The target was a MepB family protein from Arenibacter: MPIDTCDLYITKLEMEKEGQTYEACSYELGTLKVRARRSKITPKKCGQFVTVWKRDENGQTTPFKDSDSIDLLVITSCQGSLLGQFIFPKSILVEKGIIASSKNRGKRGFRVYPPWSKPMNKTAQSTQRWQKNYFIYSEK

The starting binder was a nanobody (VHH) of 114 residues: QVQLVETGGGLVQPGGSLRLSCTASGFTGNPILMTWYRQAPGKQRELVAVIIVPADITNYTDSVRGRFTISRDNTKNMVYLQMNSLKPEDTAVYYCNVNRRRSWGQGTQVTVSS

Backbone model:
Amino acid sequence: MPIDTCDLYITKLEMEKEGQTYEACSYELGTLKVRARRSKITPKKCGQFVTVWKRDENGQTTPFKDSDSIDLLVITSCQGSLLGQFIFPKSILVEKGIIASSKNRGKRGFRVYPPWSKPMNKTAQSTQRWQKNYFIYSEK
Amino acid sequence: QVQLVETGGGLVQPGGSLRLSCTASGFTGNPILMTWYRQAPGKQRELVAVIIVPADITNYTDSVRGRFTISRDNTKNMVYLQMNSLKPEDTAVYYCNVNRRRSWGQGTQVTVSS
Repeated sequence: MPIDTCDLYITKLEMEKEGQTYEACSYELGTLKVRARRSKITPKKCGQFVTVWKRDENGQTTPFKDSDSIDLLVITSCQGSLLGQFIFPKSILVEKGIIASSKNRGKRGFRVYPPWSKPMNKTAQSTQRWQKNYFIYSEK
Repeated sequence: QVQLVETGGGLVQPGGSLRLSCTASGFTGNPILMTWYRQAPGKQRELVAVIIVPADITNYTDSVRGRFTISRDNTKNMVYLQMNSLKPEDTAVYYCNVNRRRSWGQGTQVTVSS
């Protein structure tokens, strides 16, 4: 499962037709709309990568927008025995330019840096610093 | 060990108010997702309210919306549930949870009865 749901009641769990490489699914937590993903370790770069896009009316991939029905993006990250989840509210994703708004065009994917990652460049270190405020380790 | 302690329950009349408190200790990292659940006799545990830090995004099950308010105190690692306009249907044991931990406290009993 791309999410840790052992102590929460979730509803309307659906596997998304696309994004299976990232175990994409959606569900509701109470009335909060959740999009869930599993990030992937990639060769040659620190951290992990995850896609967060949708298709528009013409079938083209596009970032999520601040007007979209999404409240949280939950990203499960794993490396060996290390496991945890980022719980990102829409507001921080808009602020950081991941979800599109009047100020930012958004992104189709981005890197996450779990606390166990050791990024070497300043940009990645800055990204890890804000992301760790949204990260929880999973219980075994 | 994560430990959760719920307090503030009691017996109240319909239309009354109670304030529940939850202290959480023994976990690493910051609390991000804080929830209140309740379980009435013979029923499944149900979500009541959630707050997500640091933006303080809140949400409630429909039966309590407008009557209950979840809040928190970062400096004391505390979560609160202010319950107003209580109804007999709110009678339950109330539990808090932090960061989706599998550990549960003993809960606090709320009884709404004339």

The site centred on target strands bearing L29, L32, L72, Q85, I87, P89 and I136, a largely hydrophobic surface. Around them lay Y134 in a helix and C6, Y9, T31 and E139 in loops. Numbering runs sequentially along each chain, with no antibody scheme. Nothing was tested at the bench, so all structures and effects on binding here are a model's predictions.

At the start, the binder's CDR1 and CDR2 loops covered hydrophobic target residues including L72, I87 and Y134. CDR3 reached target C6, Q85, I136 and E139, while the framework lay against target Y9 and L29. Each mutant was made from the best design so far, called the reference, and compared with it.

## Mutant 1: A55N

A55N, in CDR2, was predicted to be harmless but no help, and the starting design remained the reference. Alanine had no steady partner, whereas asparagine made a hydrogen bond to target S91. Packing shifted elsewhere, with binder I52 replacing I57 against target P89, for example. A new hydrogen bond need not be a net gain, since both partners must give up bonds to water.

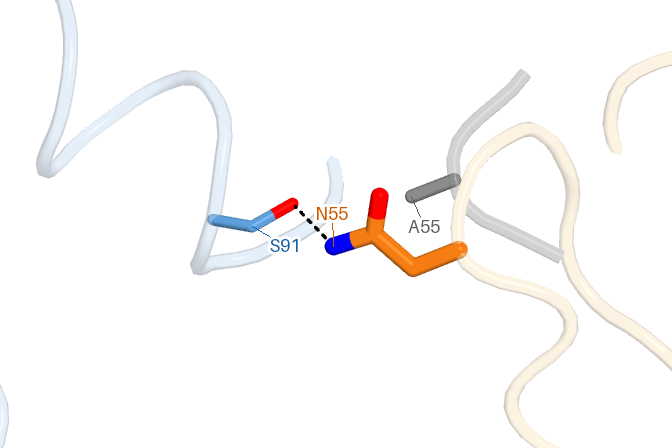
A55N beside target S91, with the old side chain in gray, the new one in orange and the target in blue. The close-ups each come from a single predicted structure, whose polar contacts are dashed; some don't hold up in repeat predictions, and the text doesn't count them.

## Mutant 2: R100G

With R100G in CDR3, the nanobody was about as likely to bind as before, by the model, and the mutation was not kept. Arginine's hydrogen bond to target Q85 disappeared, as did the backbone bond from binder R102 to target E139. Glycine only grazed target D4 and L8. The contacts do not explain why these losses cost so little.

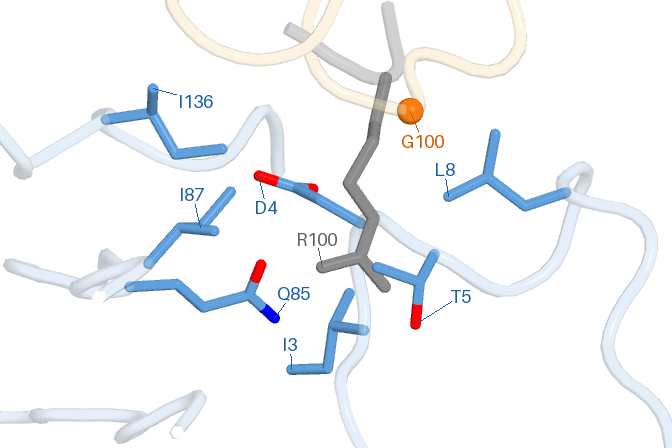
R100G among target residues including D4, L8 and Q85.

## Mutant 3: A55Q

A55Q was predicted to boost binding, and this mutant became the reference. Where alanine had made no lasting contact, glutamine both lay against target Y134 and hydrogen-bonded to it. Glutamine carries the same amide as asparagine on a chain one carbon longer. That extra reach probably let it engage the tyrosine, which the neighbouring binder P54 already touched.

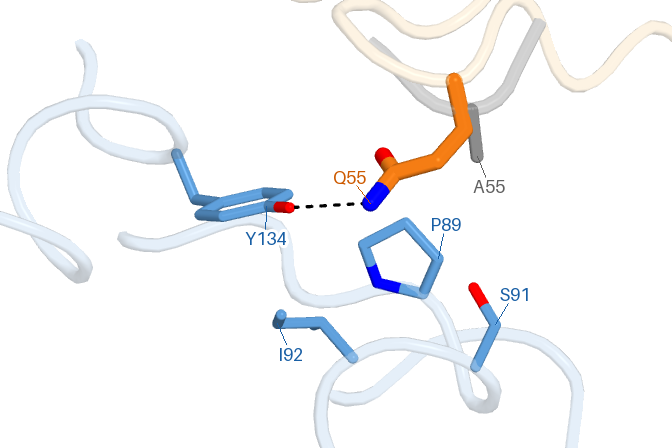
A55Q with target P89, S91, I92 and Y134.

## Mutant 4: P31L

With P31L in CDR1, the modelled interface improved greatly, and the mutation joined A55Q in the reference. Neither proline nor leucine touched the target steadily. The gains came elsewhere, as binder T28 settled against target Y137 and binder I52 against target I87. Proline restricts the backbone, so replacing it may have let the loop sit more favorably, although the contacts cannot establish this.

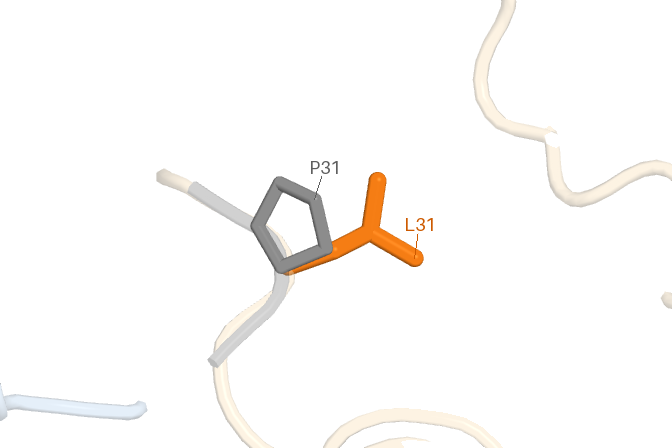
P31L, with no target residue near enough to draw.

## Mutant 5: R100L

R100L was predicted to be very harmful and was discarded. In the current reference, this CDR3 arginine hydrogen-bonded to target Y27 and Q85 and rested on I136. With leucine, which cannot make those side-chain bonds, the model could not place the binder reliably. Glycine had been tolerated in the starting design, where arginine did less, so the position may have grown more important since then.

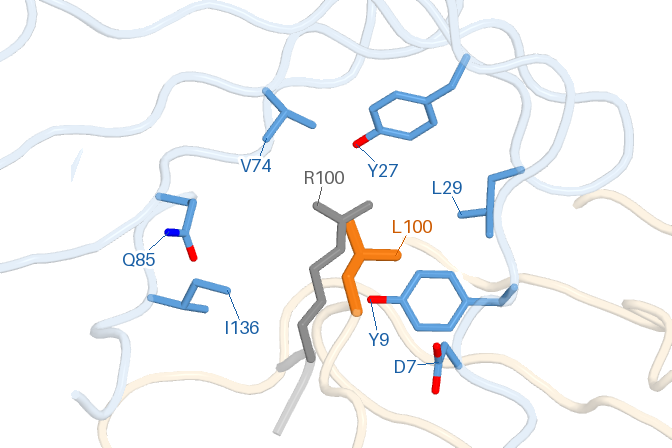
R100L with nearby target residues, including Y27, Q85 and I136.

## Mutant 6: N99R

N99R, also in CDR3, made the nanobody far less likely to bind, by the model, and the reference stood. Asparagine had packed against target I136, but the mutant had no dependable binding geometry from which to read new contacts. A long, charged side chain may have been too much for a place that suited a compact, neutral one.

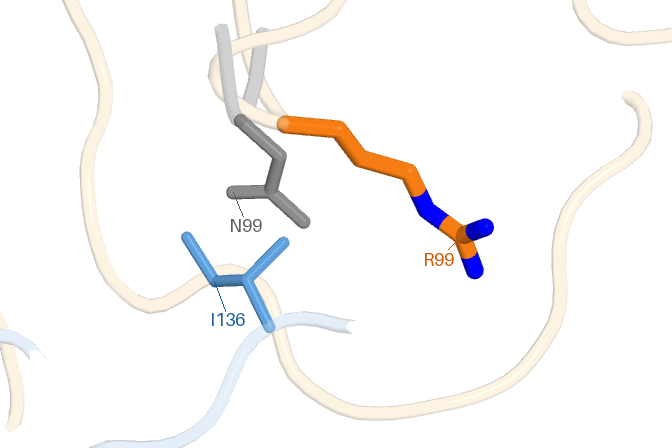
N99R next to target I136.

## Mutant 7: R102S

The CDR3 mutation R102S was predicted to diminish binding sharply and was not carried forward. Serine kept the backbone hydrogen bond to target E139 and added a bond of its own to that residue, but lost arginine's packing against target C6 and E139. Binder T28 and I52 also came away from target Y137 and I87, respectively. Arginine's long chain can serve as a packing surface, which a small polar group apparently could not replace.

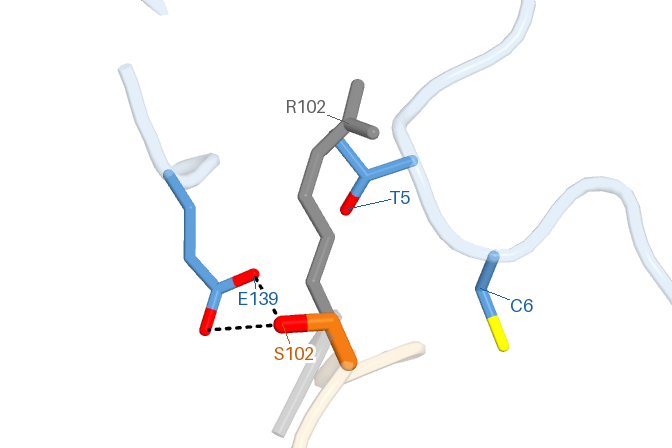
R102S with target T5, C6 and E139.

## Mutant 8: V50P

The modelled interface deteriorated with V50P in CDR2, so valine stayed. Valine had only brushed target L29 and L32. Proline packed more fully against target L32, and binder L33 gained contact with target L29. However, binder N59 lost its hydrogen bond to the backbone of target T31, and binder T28 left target Y137. Proline lacks a backbone NH and may have distorted the base of the loop enough to outweigh the local gain.

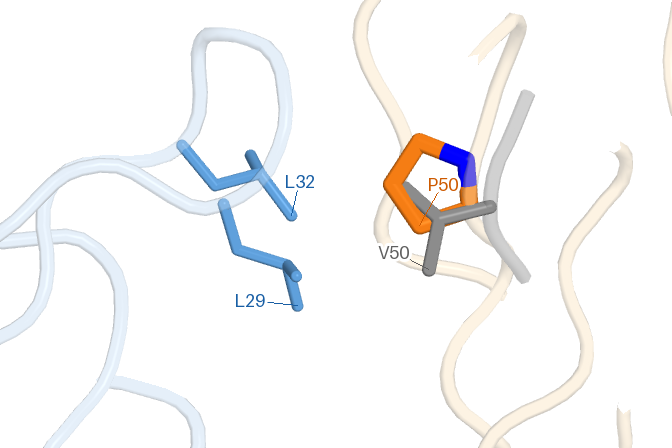
V50P beside target L29 and L32.

## Mutant 9: R100Y

R100Y was predicted to be harmful and was set aside. Tyrosine kept a hydrogen bond to target Y27 and packed against target I3, L8 and I87, while binder Y37 gained contacts with target L8. Arginine's contacts with target Q85 and I136 were gone, along with the packing of binder I52 on target I87 and binder R102 on target E139. A long side chain with a polar tip may partly imitate arginine, which would fit a milder setback than leucine's.

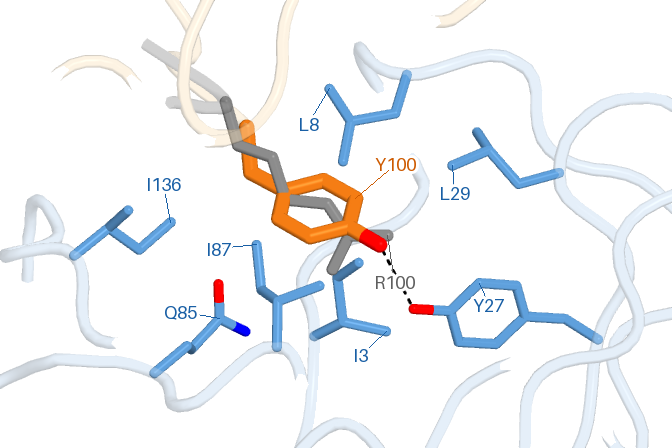
R100Y among target residues including I3, L8, Y27 and I87.

## Mutant 10: I52V

By the model, I52V in CDR2 left the nanobody much less likely to bind, and isoleucine was retained. It had spanned target L72 and I87, whereas valine, one carbon smaller, reached only L72. Binder N30 and I32 found new contacts, but binder T28, Q55 and N59 gave up interactions with target Y137, Y134 and T31, respectively. This spread suggests that even a conservative trim at a hydrophobic patch can change how the whole binder sits.

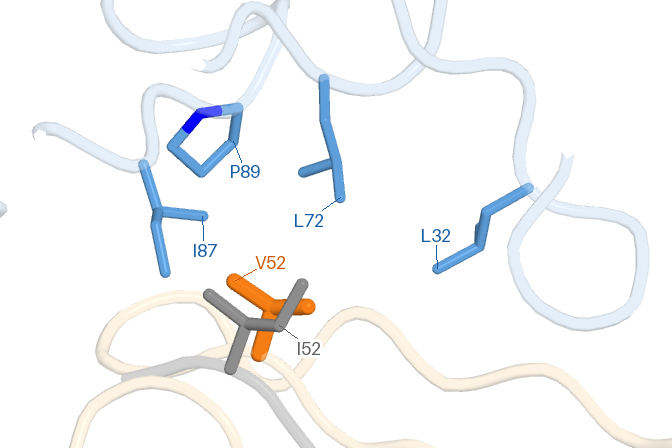
I52V with target L32, L72, I87 and P89.

## Mutant 11: V53P

V53P, at the next CDR2 position, was predicted to be strongly harmful and was dropped. Valine had lightly touched target N133 and Y134, and proline had no stable partner. Binder Q55 stopped packing against target Y134, and binder T28 and I52 lost target Y137 and I87. Gains elsewhere, including a salt bridge from binder R100 to target D7, did not compensate. Proline's backbone constraint probably displaced its neighbours.

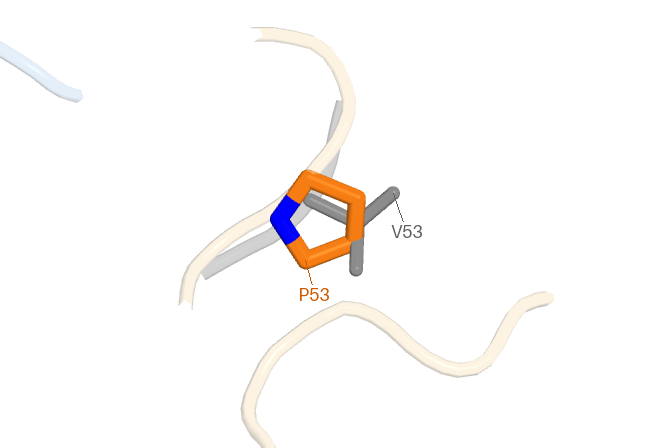
V53P, with no target residue within drawing distance.

## Mutant 12: P54F

With P54F the modelled interface deteriorated severely, leaving the reference unchanged. This CDR2 proline had rested against target Y134, and the phenylalanine mutant could not be positioned with confidence. Proline rings often pack well on aromatic side chains while also fixing a turn. Phenylalanine may have disturbed the turn, crowded the tyrosine, or both.

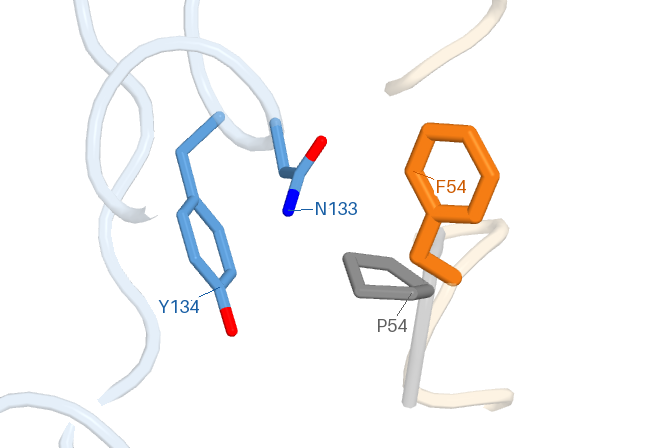
P54F beside target N133 and Y134.

## Mutant 13: Q55I

Q55I was predicted to diminish binding greatly, so glutamine remained. It had supplied both packing and a hydrogen bond at target Y134, and with isoleucine no trustworthy arrangement of the complex emerged. The missing bond is unlikely to be the whole reason, since alanine had lacked it too. Isoleucine's branching close to the backbone may also have fitted the loop poorly.

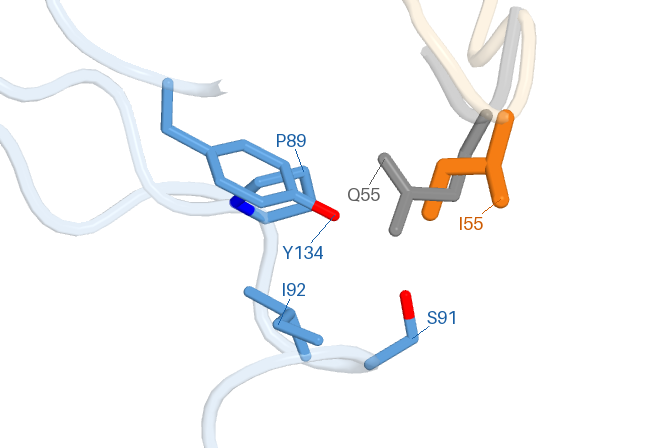
Q55I with target P89, S91, I92 and Y134.

## Mutant 14: N99F

The N99F mutant was far less likely to bind, by the model, and was not adopted. Asparagine had sat against target I136, while phenylalanine left the binder's placement uncertain. A hydrophobic ring might seem a natural partner for isoleucine, but it fared as arginine had. Their shared bulk suggests that room at this CDR3 position was limited.

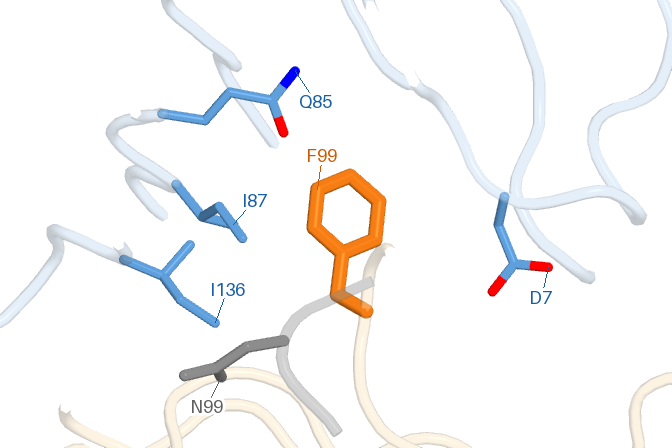
N99F with target D7, Q85, I87 and I136.

## Mutant 15: R100T

R100T was predicted to be highly harmful, and arginine was kept. The model gave no reliable complex in which to inspect threonine's contacts. Although polar, threonine is probably too short to bridge target Y27 and Q85 while lying on I136, as arginine did. In this reference, the position seemed to need reach and hydrogen bonding together.

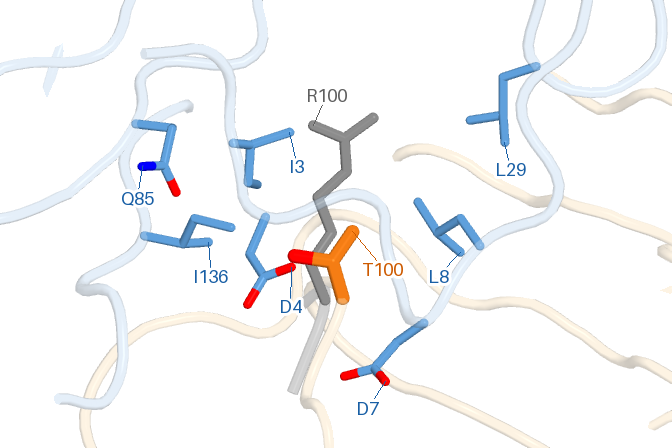
R100T among target residues including D7, Q85 and I136.

## Mutant 16: V53A

V53A was predicted to be helpful and entered the reference. Like valine, alanine only skimmed target N133 and Y134. Elsewhere, binder L33 gained packing against target L29 and binder R100 formed a salt bridge with target D7, although binder I52 lost target I87. A smaller side chain may have let CDR2 settle without the constraint that proline imposed. The same salt bridge had appeared with V53P, so it was no guarantee of improvement by itself.

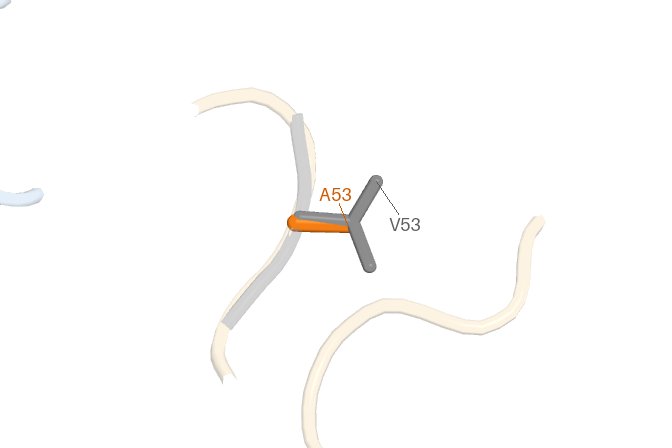
V53A, with no target residue close enough to show.

## The resulting design

The best design combined P31L/V53A/A55Q and was far more likely to bind than the starting nanobody, by the model, with a confidently predicted interface.

Its sequence was: QVQLVETGGGLVQPGGSLRLSCTASGFTGNLILMTWYRQAPGKQRELVAVIIAPQDITNYTDSVRGRFTISRDNTKNMVYLQMNSLKPEDTAVYYCNVNRRRSWGQGTQVTVSS

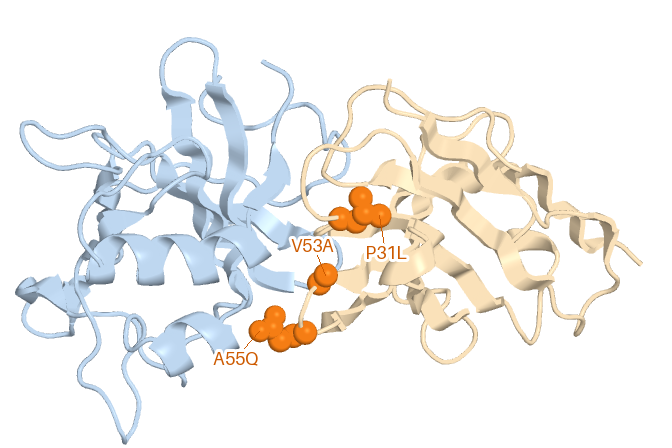
The whole complex, with the target in pale blue, the binder in pale orange and the P31L/V53A/A55Q side chains as orange spheres.

Against this target, the predictions favored a closely fitted CDR2. That meant isoleucine at binder position 52 against target L72, proline at 54 against target Y134, and glutamine at 55 to pack and hydrogen-bond with the same tyrosine. Binder N59 at target T31 and the framework at target Y9 and L29 also contributed contacts, though those positions were never varied.

In CDR3, the predictions favored a compact asparagine at 99 beside target I136. Once position 100 was well engaged, they preferred arginine there, reaching target D7, Y27 and Q85. Arginine was also preferred at 102, where it packed against target C6 and E139. Binder positions with little or no direct contact mattered too, with leucine favored at 31 and alanine at 53, perhaps through loop shape.

The changes to avoid in the binder, by the model, were bulky residues at 54 or 99, proline at 50 or 53, isoleucine at 55, and shorter side chains at 52, 102 or, in the improved design, 100.